Student: The patch I want to bind on RimM, a bacterial ribosome maturation factor, poses a mixed problem. Greasy aromatic and aliphatic side chains need covering, but arginines, a lysine and a glutamate sit among them, so a binder must bury oil without stranding charge or setting like charges together. What are we judging by?

Tutor: Only computation. A structure prediction model supplies the poses, and its confidence in the interface stands in for the effect of each sequence change; nothing here is measured.

Student: Then here are the two chains we begin with.
Target, RimM: MRRSSRRSRLPEPDRPGAAADERRVVLGQVNGLFGIRGWVKVFSHTEPRENILDYGPWLLRTPDGRVREFRVLEGRRQGKGLVARLEGIEDRDAAAAWMGAEISIPRSRLPEPDEGEYYWTDLIGLEVETVDGVVLGTVAYLFRTGANDVLVVDGARERLIPFLQGDVIREVDLEGGRIRVDWDPDF
Starting binder, the first template: QDRFLSVYFRFRLPDGSTVEVPGLQDREHPYYWRVTPELRAFLRRHRGARLEEIIPEELREALRQ

Folding the sequences together gives this model.
């Protein structure tokens, strides 16, 4: 299942001021160099992880704030990881400049998820309230476990609420901007 | 009375390394995890981490021996 809450690890999307730019989604990170011809190793949050290679062009943002968009010319599995070749990056020195960069795309380039599946980017920012109407806060980000994703909810205090649909998660209303949970508000 | 079990959350980072972070898990409800200052700082700093295992503190000490 590629598109449920497992698809992306999401920093906060950039929002231009009054511009009409669409929200961006972080799909992965440059986490290494491969060879001498400018290939980079890629950590992917997509499921299957190779799907990141189909979503070019990528915007790369390094930890020090360098930003540039690249077409993905080639990509493949390499051992347990992924490698990609980006237009304009042709040797190891050029590739090294992008080490640690986050990889993002516009949200609209993601396929529509199957029914009952959600992208993390669509869950971030939603208000979380209990089934009895107690507001717990807002989804700030998620992290993954082996069994399920976990909402990190920012409110009076941070709460970690497992994304277990039909159990903890009782309703996801993307249009209304709300998630309703079966959760002890005192916890 | 002690509602919580002292545990370590073992996370895998994007670079492949692991980090164990102290925390608290409800003894009666395993999904209820208390956010400690250490866990909060870790999660804010390491948004790409994946939780792989929850290890009771006493078991962790035994495994290290």
């Amino acid at each position: 299942m590629r598109r449920s809450s497992r698809r992306s690890r999401l920093p906060e999307p950039d929002r231009p001021g009054a511009a009409a730019d669409e929200r961006r989604v972080v799909l992965g990170q440059v986490n290494g160099l491969f060879g001498i011809r400018g290939w980079v190793k890629v950590f992917s949050h997509t499921e299957p992880r190779e799907n990141i290679l189909d979503y070019g062009p990528w915007l790369l943002r390094t930890p020090d704030g360098r930003v540039r968009e690249f077409r993905v010319l080639e990509g493949r599995r390499q051992g347990k990881g992924l490698v990609a070749r980006l237009e304009g990056i042709e040797d190891r020195d050029a590739a090294a400049a992008w080490m640690g960069a986050e990889i993002s795309i516009p949200r609209s380039r993601l396929p529509e998820p199957d029914e009952g599946e959600y992208y993390w980017t669509d869950l971030i920012g939603l208000e979380v309230e209990t089934v009895d109407g107690v507001v717990l806060g807002t989804v700030a980000y998620l992290f993954r476990t082996g069994a399920n994703d976990v909402l990190v909810v920012d409110g009076a205090r941070e709460r970690l609420i497992p994304f277990l649909q039909g159990d903890v998660i009782r309703e996801v209303d993307l249009e209304g901007g709300r998630i309703r949970v079966d959760w002890d508000p005192d916890f | 009375q002690d509602r919580f079990l002292s545990v370590y959350f073992r996370f895998r980072l994007p670079d492949g390394s692991t980090v164990e972070v102290p925390g608290l898990q409800d003894r009666e409800h395993p999904y209820y995890w208390r956010v400690t200052p250490e866990l909060r700082a870790f999660l804010r700093r390491h948004r790409g981490a994946r939780l792989e295992e929850i290890i009771p503190e006493e078991l962790r000490e035994a495994l290290r021996q």

Student: Trial 1 pairs W33M, on strand 3, with R44K, on helix 1. So if I introduce W33M + R44K, does binding go down?

Tutor: Yes, predicted binding drops, and by a lot, so the template stays. W33 lies against the target's F143, V150 and L160, while R44 forms a salt bridge with the target's E158. With both swaps, the model finds no placement it trusts. Lysine keeps the positive charge, whereas methionine gives up a broad aromatic surface, which may matter more. The pair can't prove it.

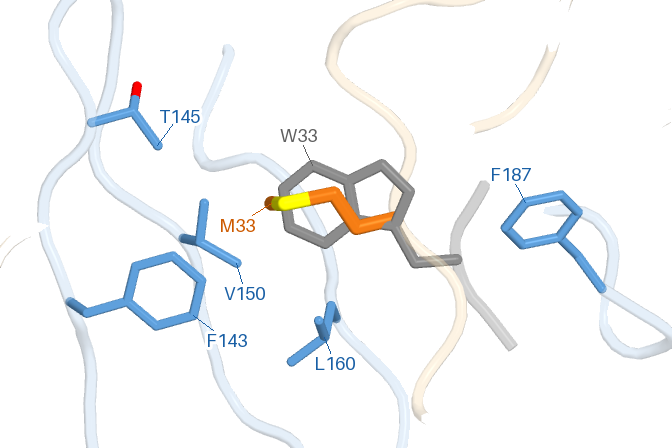
W33M in close-up, old side chain gray, new one orange, with target residues F143, T145, V150, L160 and F187 in blue. Only one of the repeated predictions is pictured each time, with dashes for its possible hydrogen bonds; the description keeps to bonds found in a majority of the models.

Student: Trial 2 is Y32H + L51I, on strands 3 and 4. State whether it is favourable or unfavourable for binding.

Tutor: Unfavourable, by a wide predicted margin; neither swap is kept. Y32 packs against the target's W183, D184 and F187, and its side chain hydrogen-bonds to the backbone of D184. L51 covers F143 and T145 and pairs backbone to backbone with R144. The variant's pose is too uncertain to read. Histidine offers a smaller, more polar ring to a greasy surface, a plausible cost, but L51I could share the blame.

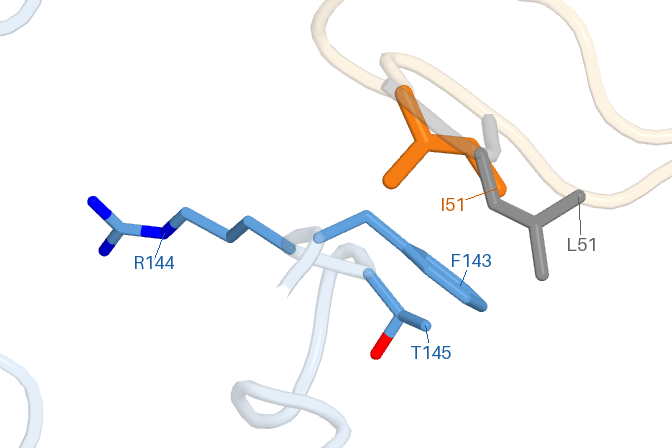
L51I in close-up, with target residues F143, R144 and T145.

Student: Trial 3 is V35F + R50Q. Is this variant a weaker or stronger partner for the target?

Tutor: Stronger, it appears from the prediction, so both swaps enter the template. V35, in a loop, touches the target's E158 and L160; F35 keeps those and adds V152. On strand 4, R50 lies on the target's R144, like charge against like. Q50 still packs there, and on T145 too. More greasy surface at 35 and less repulsion at 50 would both fit, though the trial can't divide the gain. It comes despite Y32 losing its hydrogen bond to D184.

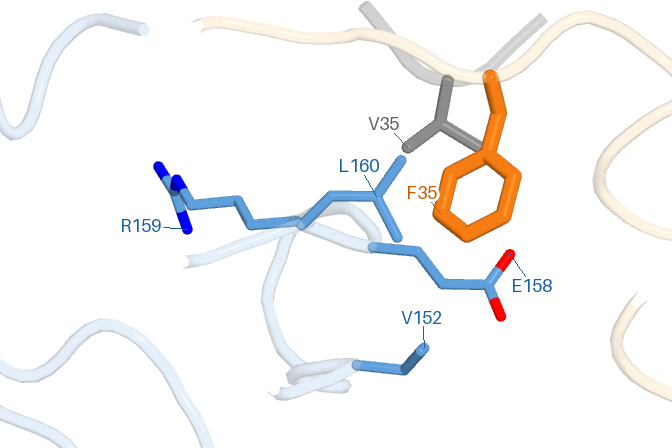
V35F in close-up, with target residues V152, E158, R159 and L160.

Student: Trial 4 puts R3V + R34Y on that template. Does it leave binding unchanged?

Tutor: No, predicted binding goes down, steeply, and the template stands. R3 and R34 both pack on the target's F187, and R34 also sits near R157, a like charge. Y34 keeps F187, but V3 has no steady contact and the neighbouring F4 loses its own hold on F187. Valine is much shorter than arginine, so lost reach at position 3 is a reasonable suspect. Removing the like charge at 34 doesn't rescue the pair.

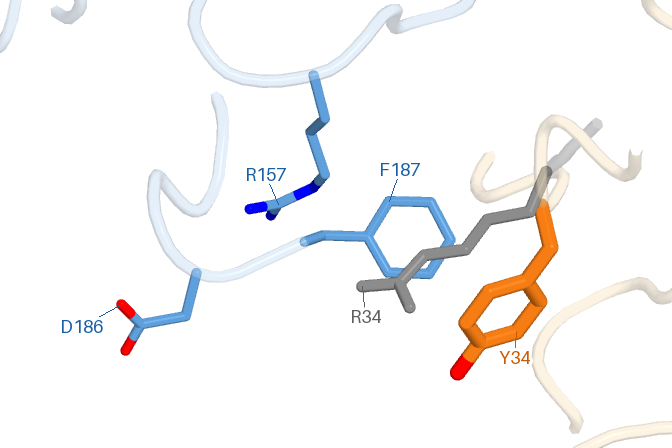
R34Y in close-up, with target residues R157, D186 and F187.

Student: Trial 5 is W33F + F35W. If I introduce it, does binding go down?

Tutor: Yes, the model has it dropping far, and the template is unchanged. W35 keeps V152, E158 and L160 and even gains a side-chain hydrogen bond to the backbone of E158. F33, though, touches T145 and V150 and gives up F143 and L160. The whole pose shifts: P14 gains contacts with N31 and F43, while F11 leaves F143 and Q50 leaves R144 and T145. Phenylalanine's smaller ring may fill the space at 33 less well.

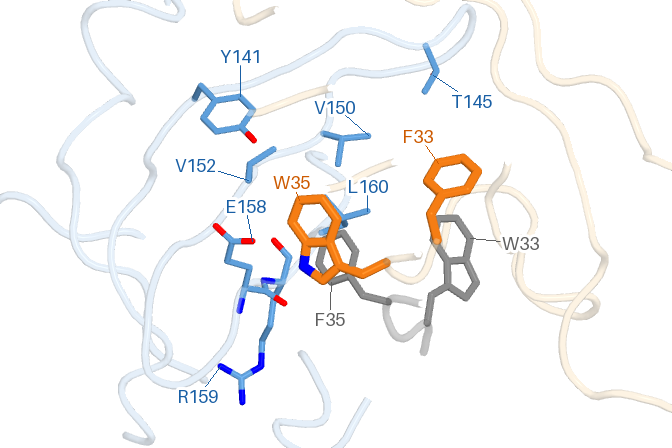
W33F and F35W in close-up, with target residues Y141, T145, V150, V152, E158, R159 and L160.

Student: Trial 6 is L39F + L51I. Favourable or unfavourable?

Tutor: Unfavourable, again by a large predicted margin, so neither is adopted. L39, on helix 1, only grazes the target's L160. L51 packs on F143 and T145, with backbone hydrogen bonds to R144 and G146. The variant has no reliable pose, so its contacts explain nothing. L51I has now appeared in two failing pairs. That hints that leucine's shape suits this spot, but it was never tested alone.

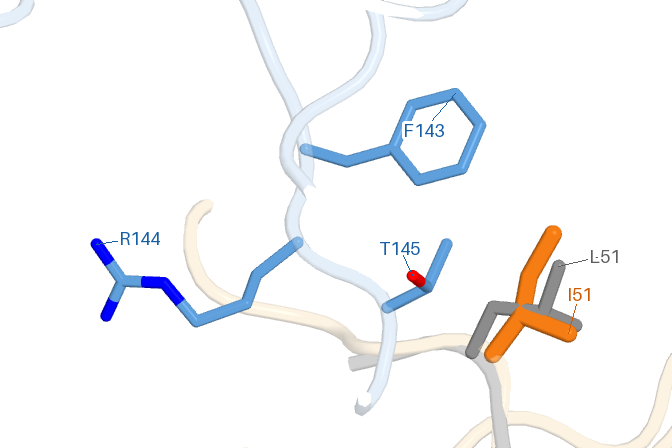
L51I laid onto the earlier design's pose, with target residues F143, R144 and T145.

Student: Trial 7 is a single swap, W33Q. Is it a weaker or stronger partner?

Tutor: Weaker, by a long way in the prediction; W33 remains in the template. This time no second swap clouds the result. Tryptophan covers F143, V150 and L160, and with glutamine the model can't settle on a pose. A polar, non-aromatic side chain is probably a poor match for that greasy trio.

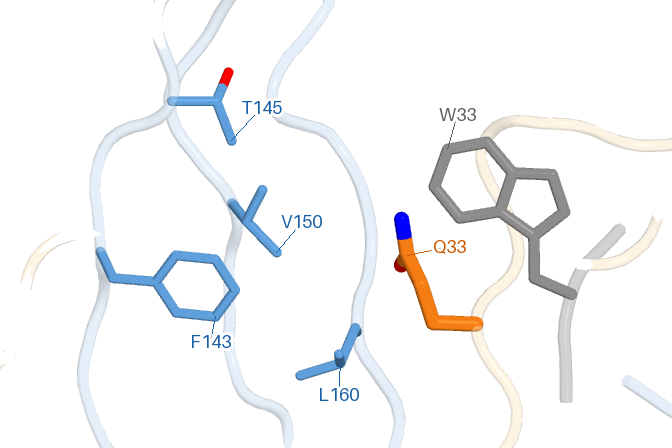
W33Q in close-up, with target residues F143, T145, V150 and L160.

Student: Trial 8 keeps a ring there: W33Y, alone. Does that leave binding unchanged?

Tutor: No, binding is predicted to go down, once more by a lot, and the template holds. Y33 packs only on T145, losing F143, V150 and L160. The binder shifts, so F9 takes up F143 in place of F11, and P14 reaches Q29 and N31, but Q50 loses R144 and T145. Tyrosine is smaller than tryptophan and carries a hydroxyl, so being aromatic doesn't seem to be enough here.

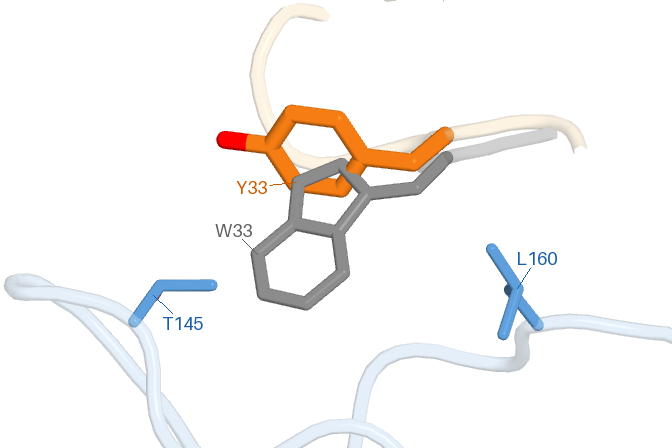
W33Y, with the old binder laid onto the new pose, and target residues T145 and L160.

Student: Trial 9 is R34M + R40Y. Does introducing it make binding go down?

Tutor: Yes, far down by the model's estimate, and the template keeps both arginines. R40, on helix 1, packs on the target's E158 and forms a salt bridge with it. R34 packs on F187 with R157 close by. No dependable pose emerges for the variant. Tyrosine can't replace R40's positive charge, which is a likely cost, though R34M may contribute.

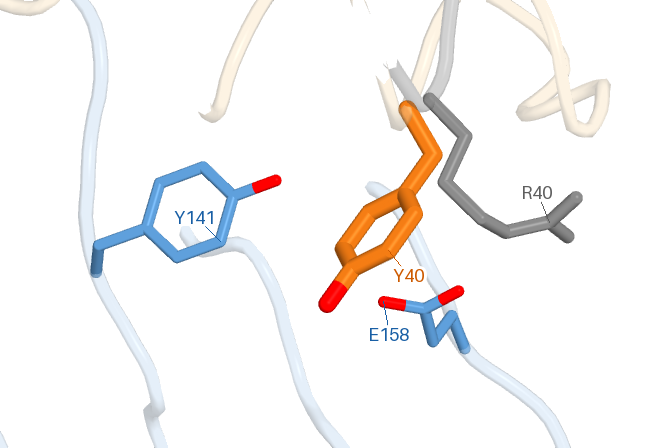
R40Y laid onto the earlier design's pose, with target residues Y141 and E158.

Student: Trial 10 is D26E, on strand 2. Favourable or unfavourable?

Tutor: Unfavourable, plainly though not drastically, in the prediction, so D26 stays. Both side chains pack on the target's F187 and both are negatively charged. Glutamate is merely longer. The listed contacts don't explain the loss.

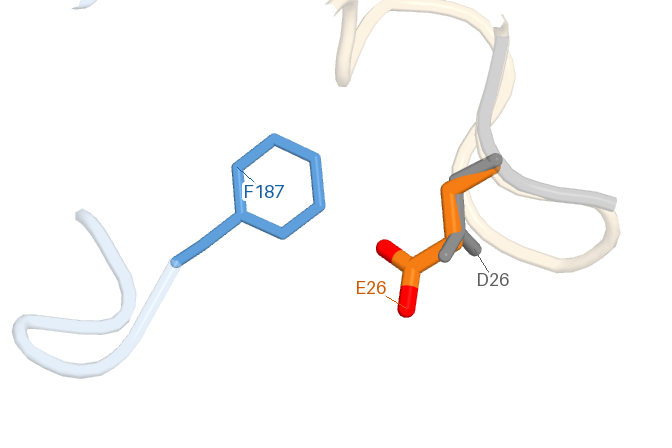
D26E in close-up, with target residue F187.

Student: Trial 11 brings W33Y back, now alongside Y31K. Is Y31K + W33Y a weaker or stronger partner?

Tutor: Stronger, it appears from the model, and both swaps join the template. Y31, in a loop, packs on the target's P162; K31 packs on L164 instead. Y33 makes only light contact with T145, L160 and F187. The pose moves again: F9 takes F143, P14 meets F43 and Y32 meets P162, while F11 and L43 leave F143 and Q50 leaves R144. Since W33Y alone did badly, Y31K seems to make the difference in its company, but Y31K was never tried by itself. The contacts don't say why the pair works.

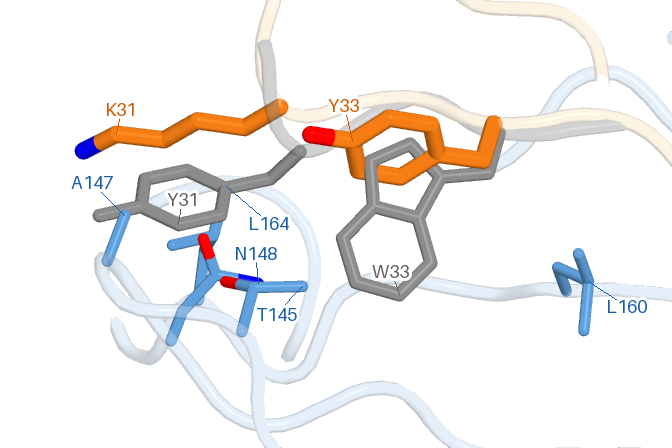
Y31K and W33Y, with the old binder laid onto the new pose, and target residues T145, A147, N148, L160 and L164.

Student: Trial 12 changes helix 1 twice, R40H + L43Y. Does it leave binding unchanged?

Tutor: No, predicted binding goes down heavily, and the template is kept. R40 has its salt bridge with E158, and L43 packs on the target's Y141. Neither new side chain gets a confident placement. Histidine is shorter than arginine and often uncharged, so a weaker answer to E158 is one possibility; the bulkier Y43 is another suspect.

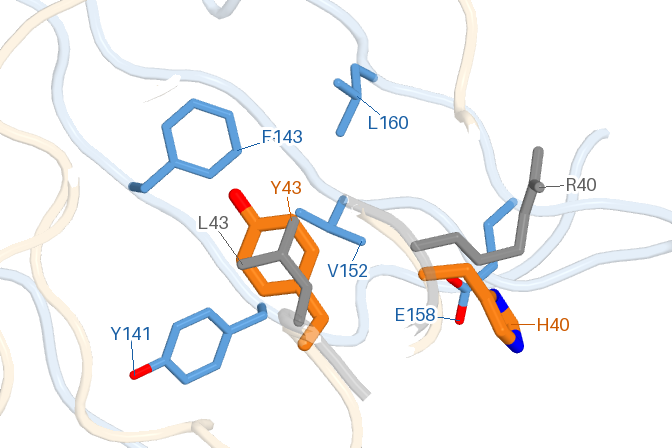
R40H and L43Y in close-up, with target residues Y141, F143, V152, E158 and L160.

Student: Trial 13 is R47E + G48D, in the loop after that helix. If I introduce it, does binding go down?

Tutor: Yes, a large predicted drop, so neither swap carries forward. R47 does several jobs: its side chain hydrogen-bonds to the backbone of the target's A140, its own backbone bonds to Y141, and it packs on Y141. G48 only skims F43, H45 and Y141. The variant's pose is unresolved. Glutamate is shorter and reverses the charge, so it probably can't stand in for R47, but G48D isn't cleared.

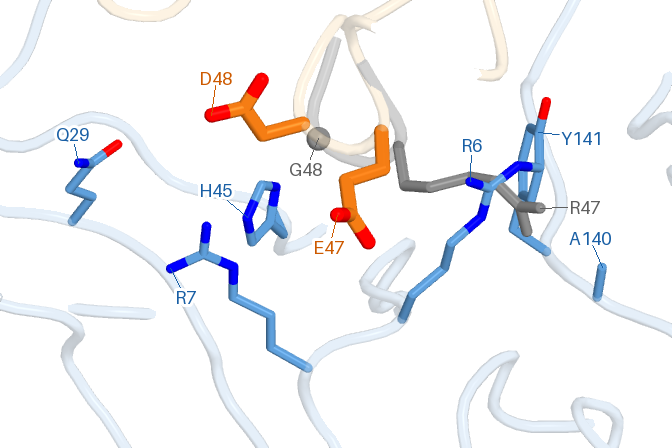
R47E and G48D in close-up, with target residues R6, R7, Q29, H45, A140 and Y141.

Student: Trial 14 is K31D, alone. Favourable or unfavourable?

Tutor: Unfavourable, and strongly so in the prediction; K31 stays. Lysine packs on L164, whereas D31 just brushes A147, N148, P162 and L164. L43 regains F143, yet that doesn't compensate. Aspartate is short and lacks lysine's long carbon chain, which likely costs it the packing.

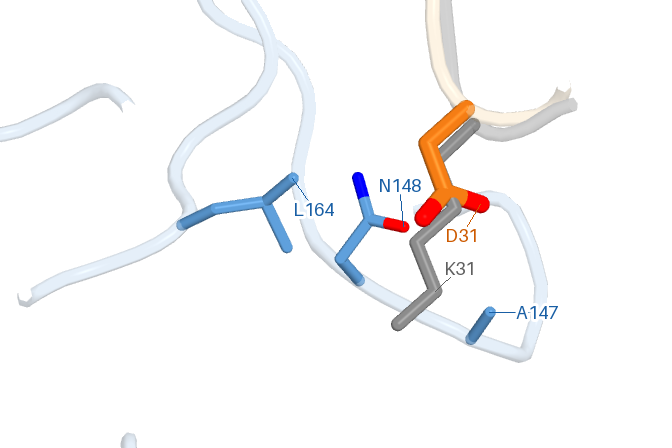
K31D in close-up, with target residues A147, N148 and L164.

Student: Trial 15 is R12K + Q50R, on strands 1 and 4. Weaker or stronger?

Tutor: Weaker, by a wide margin as modelled, and the template stays put. R12 packs on the target's F43, which K12 scarcely reaches. Q50 packs on F43 too, and its side chain hydrogen-bonds to the backbone of S44. R50 keeps that bond but leaves F43 and lies against R49, so repulsion between like charges is a fair inference.

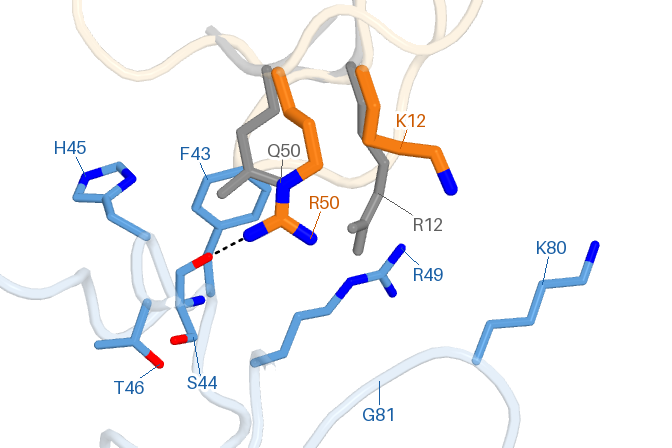
R12K and Q50R in close-up, with target residues F43, S44, H45, T46, R49, K80 and G81.

Student: Trial 16 is K31V + Q50R. Does it leave binding unchanged?

Tutor: No, it is predicted to go down, far down, and K31 and Q50 remain. The model gives neither V31 nor R50 a trustworthy position. Arginine at 50 again brings positive charge towards R49, while valine is too short to match lysine's reach to L164. Either could hurt.

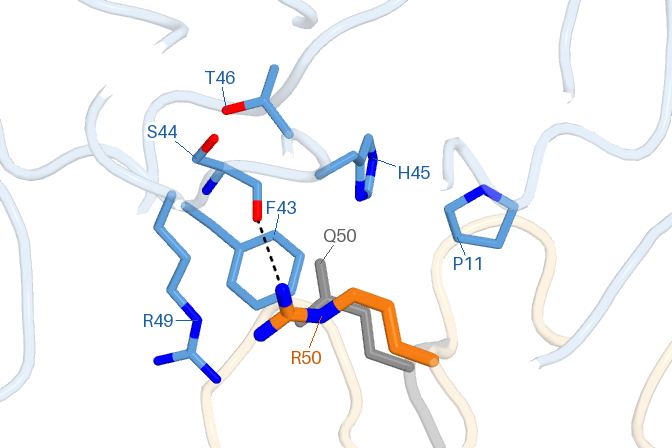
Q50R in close-up, with target residues P11, F43, S44, H45, T46 and R49.

Student: Trial 17 is R12W, alone. Does binding go down?

Tutor: No, it goes up in the prediction, and W12 enters the template. R12 packs on F43 only; W12 covers F43, R49, K80 and G81. L43 also regains F143, and E52 gains a salt bridge with the target's K80. Tryptophan's large aromatic surface probably accounts for the wider coverage.

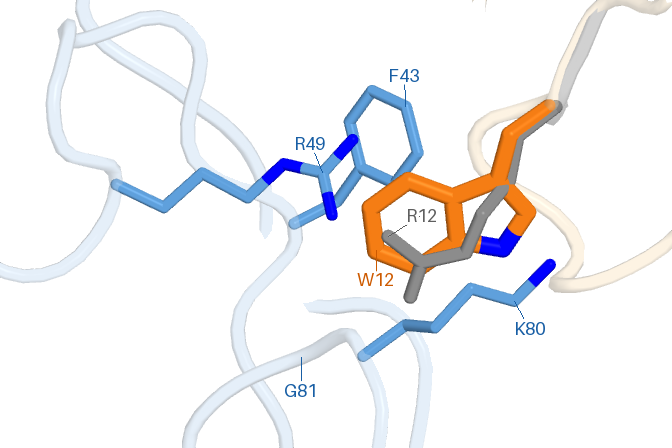
R12W in close-up, with target residues F43, R49, K80 and G81.

Student: Trial 18 is Y33W + Q50M. Favourable or unfavourable?

Tutor: Unfavourable, by a large predicted margin, so both are dropped. W33 does recover F143 and V150, along with T145. But Q50 packs on the target's R9 and F43, and its side chain hydrogen-bonds to R49 and to the backbone of S44; M50 merely grazes R49 and R144. E52 also loses K80, and I54 loses T145. Methionine can't make glutamine's side-chain hydrogen bonds, a likely part of the cost.

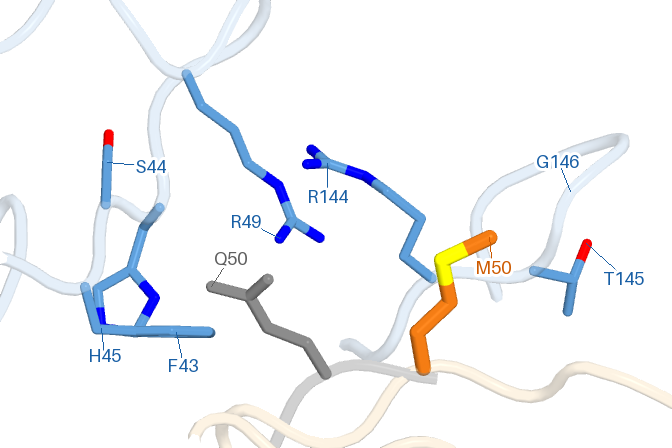
Q50M in close-up, with target residues F43, S44, H45, R49, R144, T145 and G146.

Student: So which design comes out on top?

Tutor: The template from trial 17, carrying R12W, Y31K, W33Y, V35F and R50Q. It is predicted to be far better than the start, with a confident interface, though whether it really binds is unknown.
Final binder: QDRFLSVYFRFWLPDGSTVEVPGLQDREHPKYYRFTPELRAFLRRHRGAQLEEIIPEELREALRQ

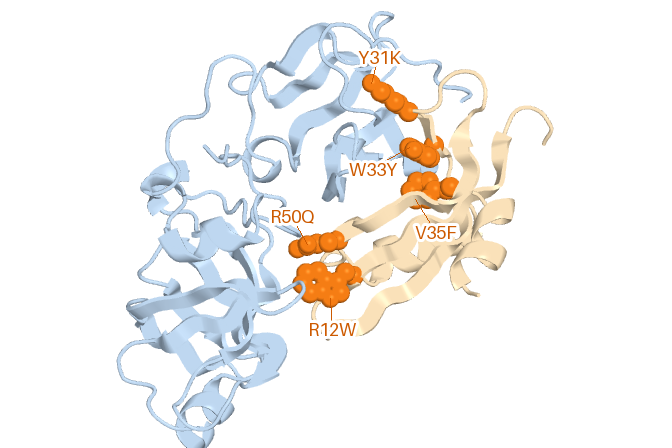
The whole final complex, target pale blue and binder pale orange, with the side chains that differ from the start as orange spheres.

Student: What does this target want from a binder, then?

Tutor: The predictions favor three things. First, broad greasy cover: a tryptophan at 12 over F43, R49, K80 and G81, a phenylalanine at 35 by L160, and leucines at 43 and 51 near F143. The case for F35 and the two leucines rests on paired swaps.

Second, charge placed by neighbourhood. Arginines at 40 and 44 answer E158, and E52 answers K80. Near R49 and R144, position 50 favors a neutral side chain that can hydrogen-bond: glutamine sits in the best design, while arginine and methionine appear only in losing pairs there. R47 is worth keeping for its contacts with A140 and Y141, and R3 and R34 for packing on F187, though their replacements were never tested singly.

Third, respect for context. At 31, lysine's long chain suits L164, and aspartate alone fails. At 33, tyrosine does poorly beside Y31 but well beside K31, so those two are best chosen together. At 26, aspartate is preferred to glutamate, for no visible reason. What to avoid is short or polar side chains where greasy reach is needed, and positive charge beside the target's arginines unless, as with R34, it also earns its packing.